Nanobody design against a DUF3331 protein from Paraburkholderia

The surface this nanobody covers is made of a few strands, a neighboring loop and a helix on a DUF3331 domain-containing protein from Paraburkholderia. It mixes small and aromatic side chains with some polar and charged ones. All the structures and binding outcomes here are computational predictions, not experimental measurements.

The target sequence, which may be one domain of the protein: MAARAVFNGRVPTIRSIEWQTDTTVLVSWSDATRGSYLDQTWRAGYARVSGVCALSGMSVKRGDVVFRPFHRGTAPPSNALDMILASVLTRYAAGQLVLA

The starting nanobody: QVQLVESGGGLVQAGDSLRLSCAASGRTSGLIEMGWFRQAPGKERERVASIFPALDAPDYADSVKGRFTISRDNAKRTLYLQMNTLKPEDTAVYYCAAVDTSNNTYWGQGTQVTVSS

Predicted complex (target, then binder):
Amino acid sequence: MAARAVFNGRVPTIRSIEWQTDTTVLVSWSDATRGSYLDQTWRAGYARVSGVCALSGMSVKRGDVVFRPFHRGTAPPSNALDMILASVLTRYAAGQLVLA
Amino acid sequence: QVQLVESGGGLVQAGDSLRLSCAASGRTSGLIEMGWFRQAPGKERERVASIFPALDAPDYADSVKGRFTISRDNAKRTLYLQMNTLKPEDTAVYYCAAVDTSNNTYWGQGTQVTVSS
Repeated sequence: MAARAVFNGRVPTIRSIEWQTDTTVLVSWSDATRGSYLDQTWRAGYARVSGVCALSGMSVKRGDVVFRPFHRGTAPPSNALDMILASVLTRYAAGQLVLA
Repeated sequence: QVQLVESGGGLVQAGDSLRLSCAASGRTSGLIEMGWFRQAPGKERERVASIFPALDAPDYADSVKGRFTISRDNAKRTLYLQMNTLKPEDTAVYYCAAVDTSNNTYWGQGTQVTVSS
């Protein structure tokens, strides 16, 4: 089951998100200039800098709970600095925790 | 697959404290976010506090910041809401909620909190 929340102005295009565990998700995305990934692993943590949520476009503040691309070795992915707010994943997909 | 049972509600006076509990049972290892919501008569249900259990990362509605604290026990099977400096406007039915890794949302039955002047 993938989170389907899409917010205008998002770059890259998030194609799907699937929870693996309570701290990892698989994200499929594409971008005209950065390429694409199928089922890239993103891990939960805290935002180390401010930024913009790749899924919702909402502001990210330092210390917010986010998911970020995970990588091993010395070659980070083209989207290594991307973040998705954890609250967006649970609230946009679930809807009920935010809106009810 | 997950059952949530609230307890700890009651009638108290303004300024009092109250601690709500939410016992979680079933397949609780897959819960990614838990929280407390409340609904006052004639109003829409609103989020009070939530937490990402694996990161112990709480978040609060502005109306309760500094007065309420969300927490979990060491076994991570009971969610708490410590409500201090209660006001009449905190009167509501309080619901425990959780979201799992399949994006299923689970709700408890609710527990009444009534704060009198």

Residues are numbered sequentially along each chain, without an antibody numbering scheme. Each variant carries one mutation in the binder and is compared with the parent sequence, meaning the best design up to that point. At the outset, the model cannot place the nanobody on the target with confidence.

Variant 1. L55F exchanges a leucine in the binder's CDR2 loop for a larger, aromatic phenylalanine. With the starting pose uncertain, Leu55 has no known partners. The variant ranks about level with the parent sequence and is not kept. Its placement is also unresolved, so there are no contacts to interpret.

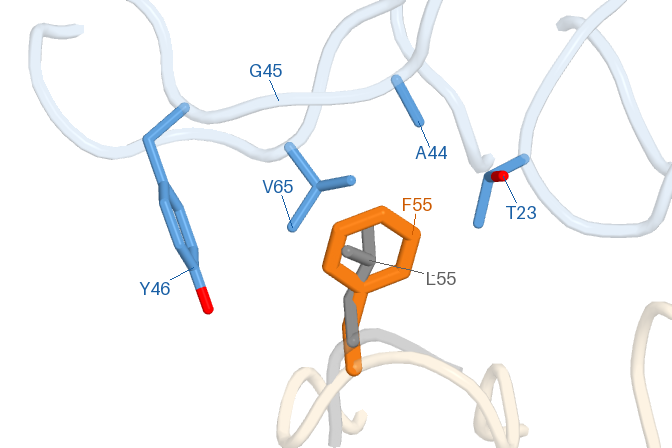
L55F near target Thr23, Ala44, Gly45, Tyr46 and Val65, with the old side chain in gray, the new one in orange and the target's residues in blue. Here and below, any dashes link polar atoms that lie close in one sampled model; only those that persist from model to model count as bonds in the text.

Variant 2. F52Y adds a hydroxyl to the ring of the binder's Phe52, another CDR2 residue with no established contacts. This ranks lower, and the parent sequence stays. Neither design settles into a dependable pose, which leaves the drop unexplained.

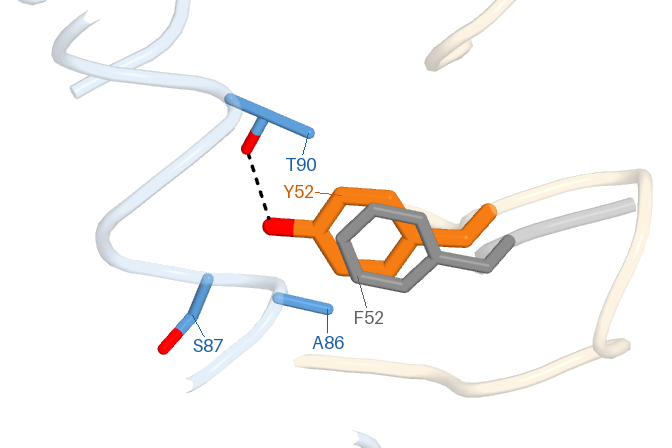
F52Y with target Ala86, Ser87 and Thr90.

Variant 3. S50D puts a negative charge in CDR2, in place of a small serine whose partners are likewise unknown. The mutation is computed to be unfavorable and is dropped. The pose remains uncertain, so the cost cannot be traced to any target residue.

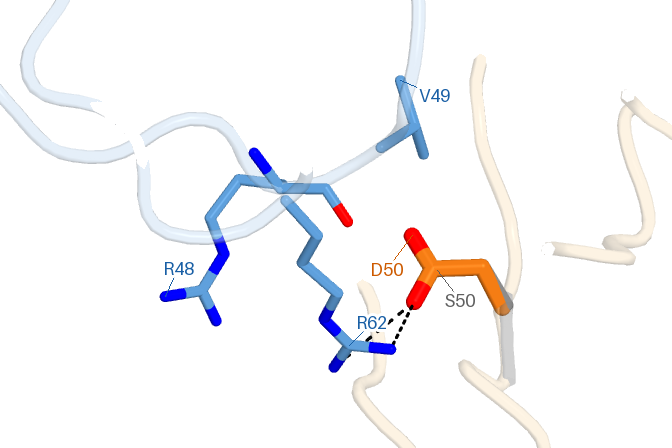
S50D with target Arg48, Val49 and Arg62, the old binder superimposed on the new pose.

Variant 4. A54P replaces a CDR2 alanine, again without assignable contacts, with proline. The result is a predicted gain, and this variant becomes the parent sequence. The model now places the nanobody confidently, with Pro54 resting against Asp22 and Thr23 in a loop of the target. Proline restricts the backbone, and following the binder's existing Pro53 it may hold CDR2 in a shape that suits this surface.

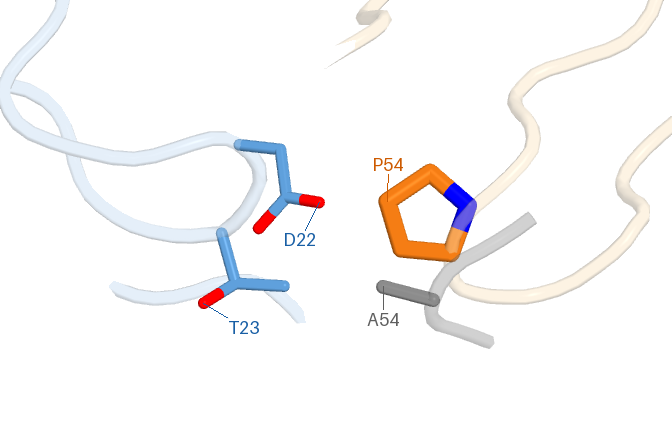
A54P beside target Asp22 and Thr23.

Variant 5. F52Y returns, this time alongside Pro54. In the current pose, the binder's Phe52 lies against the target's strand residues Ala44, Val65 and Phe67 and its helix residues Ala86 and Thr90. The modelled interface improves, and the mutation is carried forward. Tyr52 keeps all those partners, reaches Trp19 and forms a hydrogen bond to the backbone of Asp22, although the binder's Leu55 loses touch with Ala44. The ring probably fills a mostly nonpolar patch while the hydroxyl anchors it at the edge. The same mutation ranked lower in variant 2, so its value appears to depend on the loop around it.

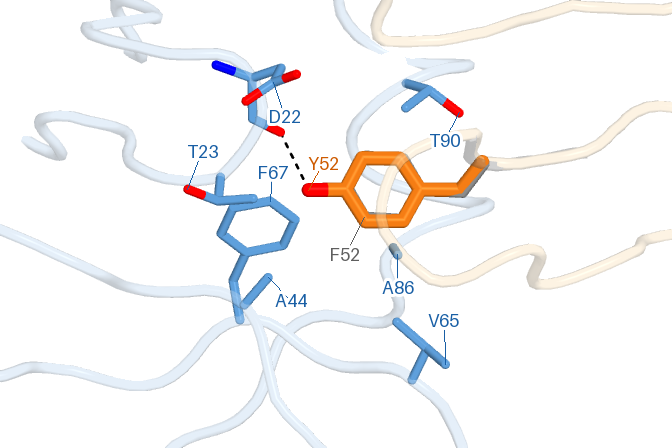
F52Y among target Asp22, Thr23, Ala44, Val65, Phe67, Ala86 and Thr90.

Variant 6. L55F is tried in the design carrying Pro54 and Tyr52, where Leu55 contacts the target's Gly45, Tyr46 and Val65. It ranks higher and joins the parent sequence. Phe55 retains these contacts and recovers Ala44. Elsewhere, the binder's Ile32 meets target Thr90, its Glu33 hydrogen-bonds to Gln96, and its Asn103 hydrogen-bonds to Trp19. A broad, flat ring plausibly suits the strand surface left open by alanine and glycine, and may help seat the other loops. In variant 1, without the other two mutations, it made no real difference.

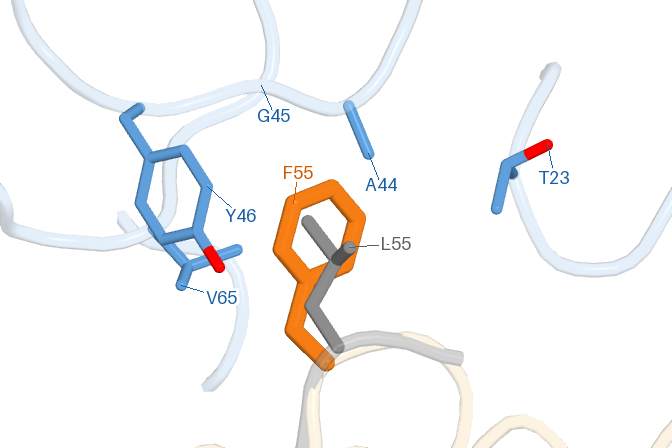
L55F against target Thr23, Ala44, Gly45, Tyr46 and Val65.

Variant 7. N103E lengthens a CDR3 side chain and makes it negative. The binder's Asn103 hydrogen-bonds to target Trp19 and sits against Ala93 and Ala94 on the helix. The predicted loss is large, and the mutation is rejected. No reliable pose remains. Glutamate may be too long here, or its charge may be poorly accommodated between a tryptophan and two alanines.

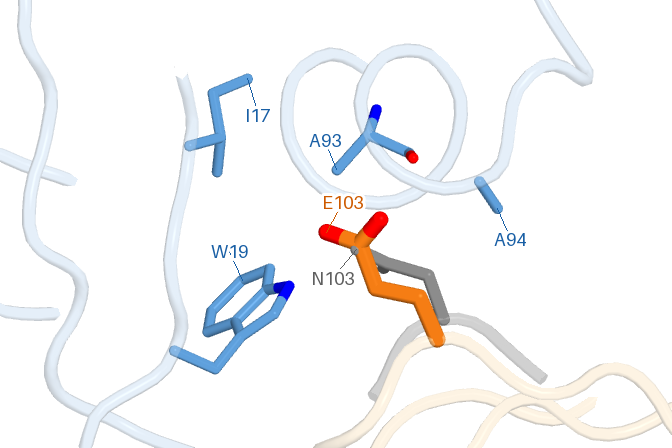
N103E with target Ile17, Trp19, Ala93 and Ala94, the variant overlaid on the parent's pose.

Variant 8. A57W swaps a small CDR2 residue, which touches target Val65, for the bulkiest side chain available. The variant ranks far lower and is set aside. The model is no longer sure where the nanobody sits. One possibility is crowding, since the binder's Tyr52 and Phe55 already gather around Val65 and may leave little room for another ring.

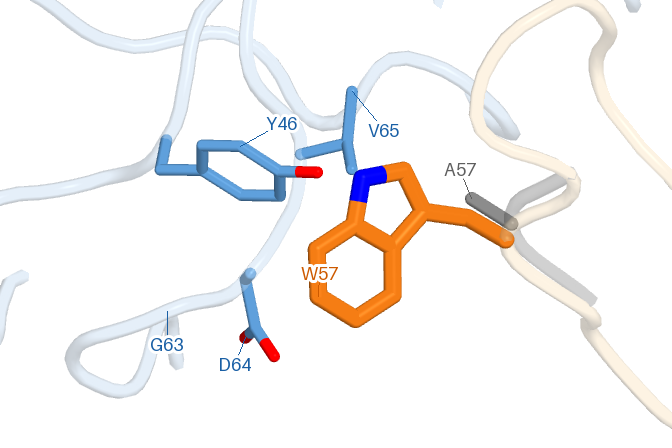
A57W with target Tyr46, Gly63, Asp64 and Val65, shown in the parent's pose.

Variant 9. T101V keeps the branched shape of a CDR3 threonine but trades its hydroxyl for a methyl group. The binder's Thr101 nestles against target Trp19 and Asp22. The modelled interface deteriorates sharply, so threonine stays. Valine yields no trustworthy pose. A polar group may be preferable next to Asp22, but Thr101 shows no hydrogen bond to the target, and its contacts do not account for so large an effect.

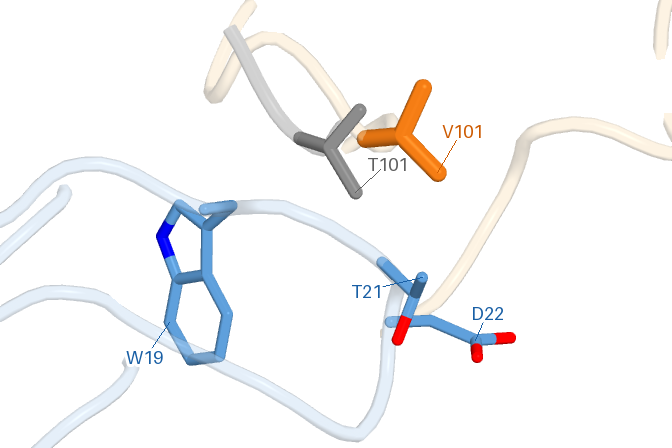
T101V with target Trp19, Thr21 and Asp22, the variant superimposed on the parent's pose.

Variant 10. L31R introduces a long, positive side chain in CDR1, where the binder's Leu31 only grazes target Asp22. This is computed to be strongly unfavorable and is not adopted. Although arginine could in principle pair with the aspartate, the binder's position becomes uncertain. Such a marginal contact explains little, and the leucine may matter more for the shape of the nanobody's own loops.

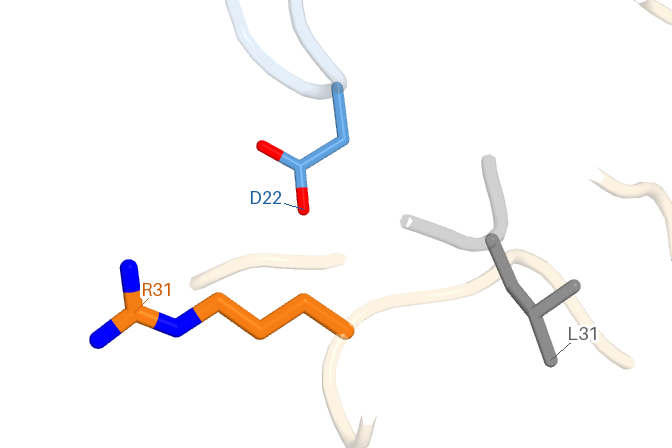
L31R near target Asp22, drawn in the parent's pose.

Variant 11. F55V shrinks the CDR2 ring that spans the target's Ala44, Gly45, Tyr46 and Val65. The variant falls far below the parent sequence in rank and is discarded. Val55 reaches only Val65. The contact between the binder's Ile32 and Thr90 also disappears, as does the hydrogen bond from its Asn103 to Trp19, both of which arrived with Phe55. Being nonpolar is apparently not enough, and the side chain seems to need the reach to cover the strand.

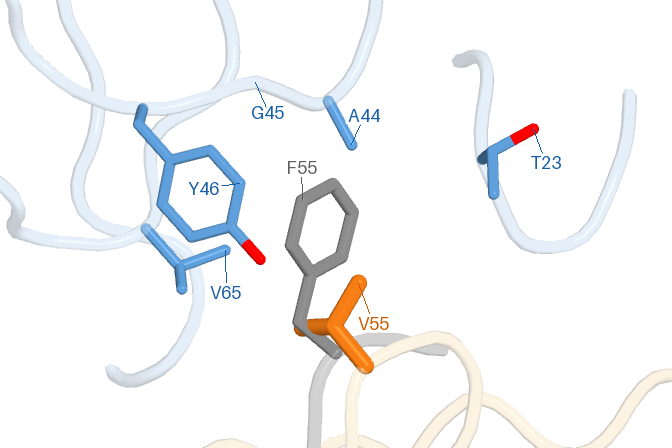
F55V with target Thr23, Ala44, Gly45, Tyr46 and Val65.

Variant 12. F55N places a small, polar amide at the same position, removing the ring from Ala44, Gly45, Tyr46 and Val65. A large predicted loss follows, and Phe55 is retained. Unlike valine, asparagine leaves the model unable to settle on a pose. It probably offers too little area and too much polarity for this largely hydrophobic stretch.

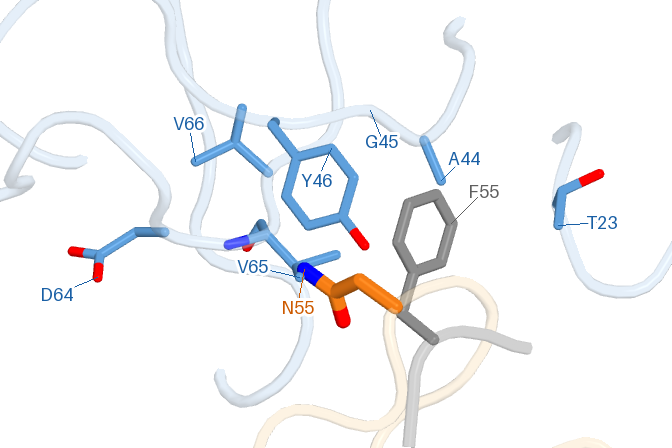
F55N with target Thr23, Ala44, Gly45, Tyr46, Asp64, Val65 and Val66, overlaid on the parent's pose.

Variant 13. N103D makes the binder's Asn103 negative with almost no change in size, at its site beside target Trp19, Ala93 and Ala94. It ranks much lower and is not carried forward. The pose again becomes unreliable. Since aspartate fares badly just as glutamate does, length alone is an unlikely explanation. The negative charge, or the loss of the amide's hydrogen bond donor, fits both results.

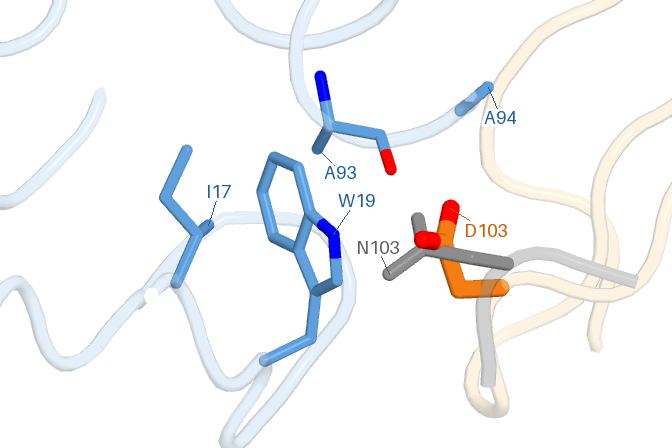
N103D with target Ile17, Trp19, Ala93 and Ala94, placed in the parent's pose.

Variant 14. Y52R substitutes a flexible, charged chain for the binder's Tyr52. In the current parent, this residue hydrogen-bonds to the backbone of target Asp22 and contacts Ala44, Val65, Phe67, Ala86 and Thr90. The modelled interface deteriorates greatly, and tyrosine stays. No well-defined pose emerges. Arginine can donate hydrogen bonds, but it probably fills the patch less well and brings a charge into mostly nonpolar surroundings.

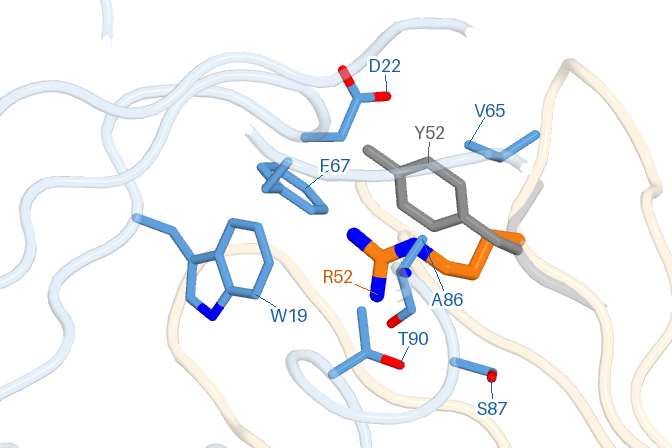
Y52R with target Trp19, Asp22, Val65, Phe67, Ala86, Ser87 and Thr90, superimposed on the parent's pose.

Variant 15. L31N puts a neutral, polar residue in place of the CDR1 leucine that brushes target Asp22. The model rates this as highly unfavorable, leaving the parent sequence unchanged. The nanobody can no longer be placed with confidence. Both polar replacements at this position rank far lower, which suggests a structural role for the hydrophobic leucine, though the interface contacts cannot confirm it.

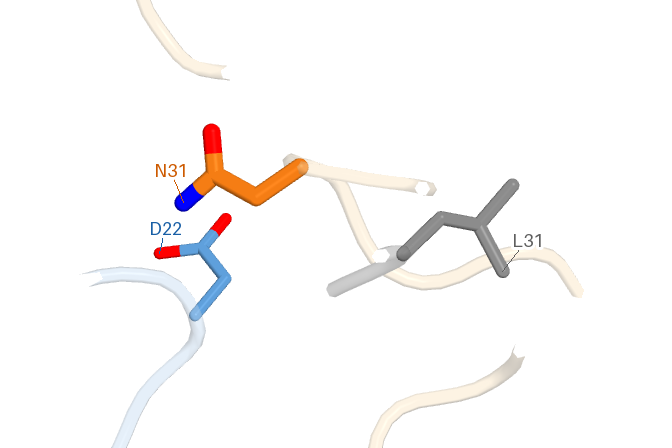
L31N near target Asp22, overlaid on the parent's pose.

Variant 16. P54Q exchanges the CDR2 proline lying against target Asp22 and Thr23 for a flexible glutamine. The variant ranks far lower and is rejected. Its pose is uncertain, as it was for the designs with alanine here. That pattern supports the idea that proline's contribution lies in shaping the loop.

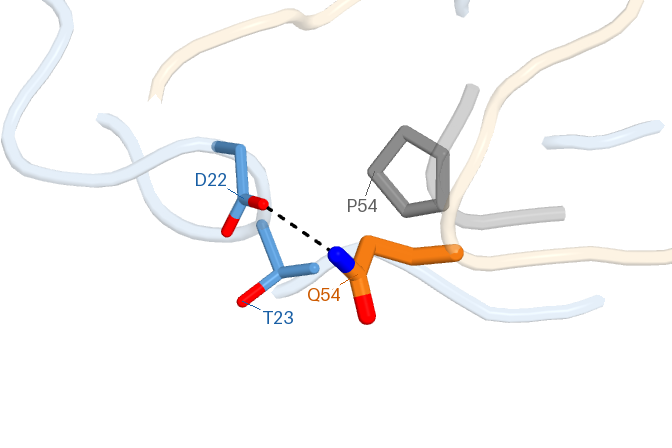
P54Q beside target Asp22 and Thr23.

Variant 17. Y52F removes just the hydroxyl from the binder's Tyr52, the residue that bonds to the target's Asp22 backbone and covers Ala44, Val65, Phe67, Ala86 and Thr90. The result is a large predicted loss, so Tyr52 remains. The model finds no dependable pose, which points to the hydroxyl as an anchor. Yet Phe52 supported a confident pose in variant 4, with leucine at position 55, so the missing hydrogen bond may not be the whole story.

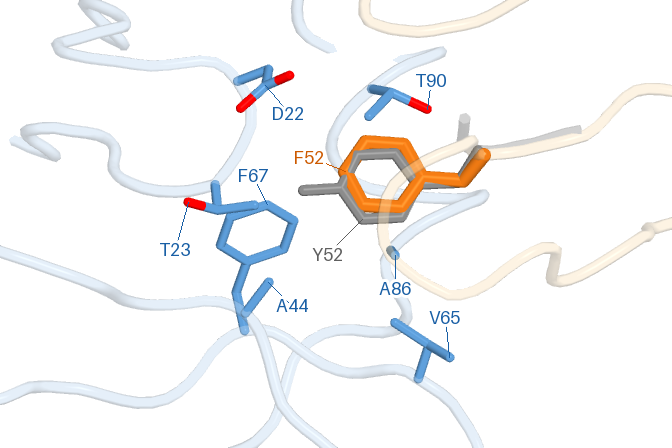
Y52F with target Asp22, Thr23, Ala44, Val65, Phe67, Ala86 and Thr90, shown in the parent's pose.

The best design overall is variant 6, which combines A54P, F52Y and L55F. It ranks far higher than the starting nanobody, and its interface is predicted with confidence.

Its sequence: QVQLVESGGGLVQAGDSLRLSCAASGRTSGLIEMGWFRQAPGKERERVASIYPPFDAPDYADSVKGRFTISRDNAKRTLYLQMNTLKPEDTAVYYCAAVDTSNNTYWGQGTQVTVSS

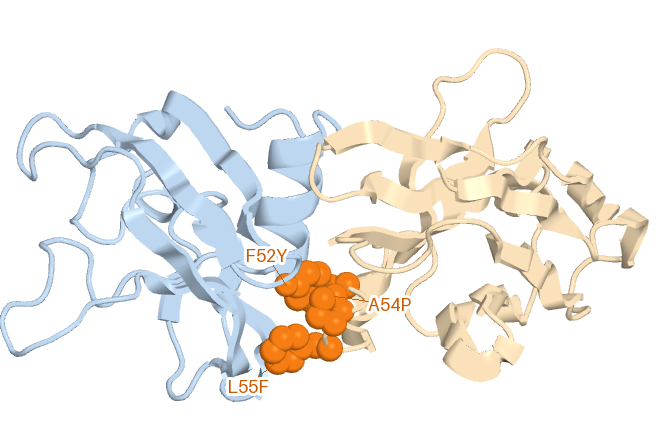
The final complex, with the target in pale blue, the binder in pale orange and the side chains that differ from the start as orange spheres.

Against this target, the predictions favor an interface built around the binder's CDR2. They prefer proline at position 54, beside the target's Asp22 and Thr23. Position 52 does best with tyrosine, whose ring lies between the strands and helix and whose hydroxyl presumably reaches the Asp22 backbone. Position 55 calls for a broad hydrophobic side chain, best supplied here by phenylalanine, across Ala44, Gly45, Tyr46 and Val65. Both aromatic mutations bring predicted gains only once Pro54 is present.

Around this core, the predictions favor keeping the binder's neutral, polar Thr101 and Asn103 next to target Trp19, along with a small Ala57 and a hydrophobic Leu31. The binder's Ile32, Glu33, Phe37, Arg47, Asp59 and Val99 also make contact but are untested, and Arg47 lies close to the like-charged target Arg91. The changes the model disfavors are negative charge at 103, bulk at 57, polar residues at 31, small side chains at 55, and giving up Pro54, the Tyr52 ring or the hydroxyl at either 52 or 101.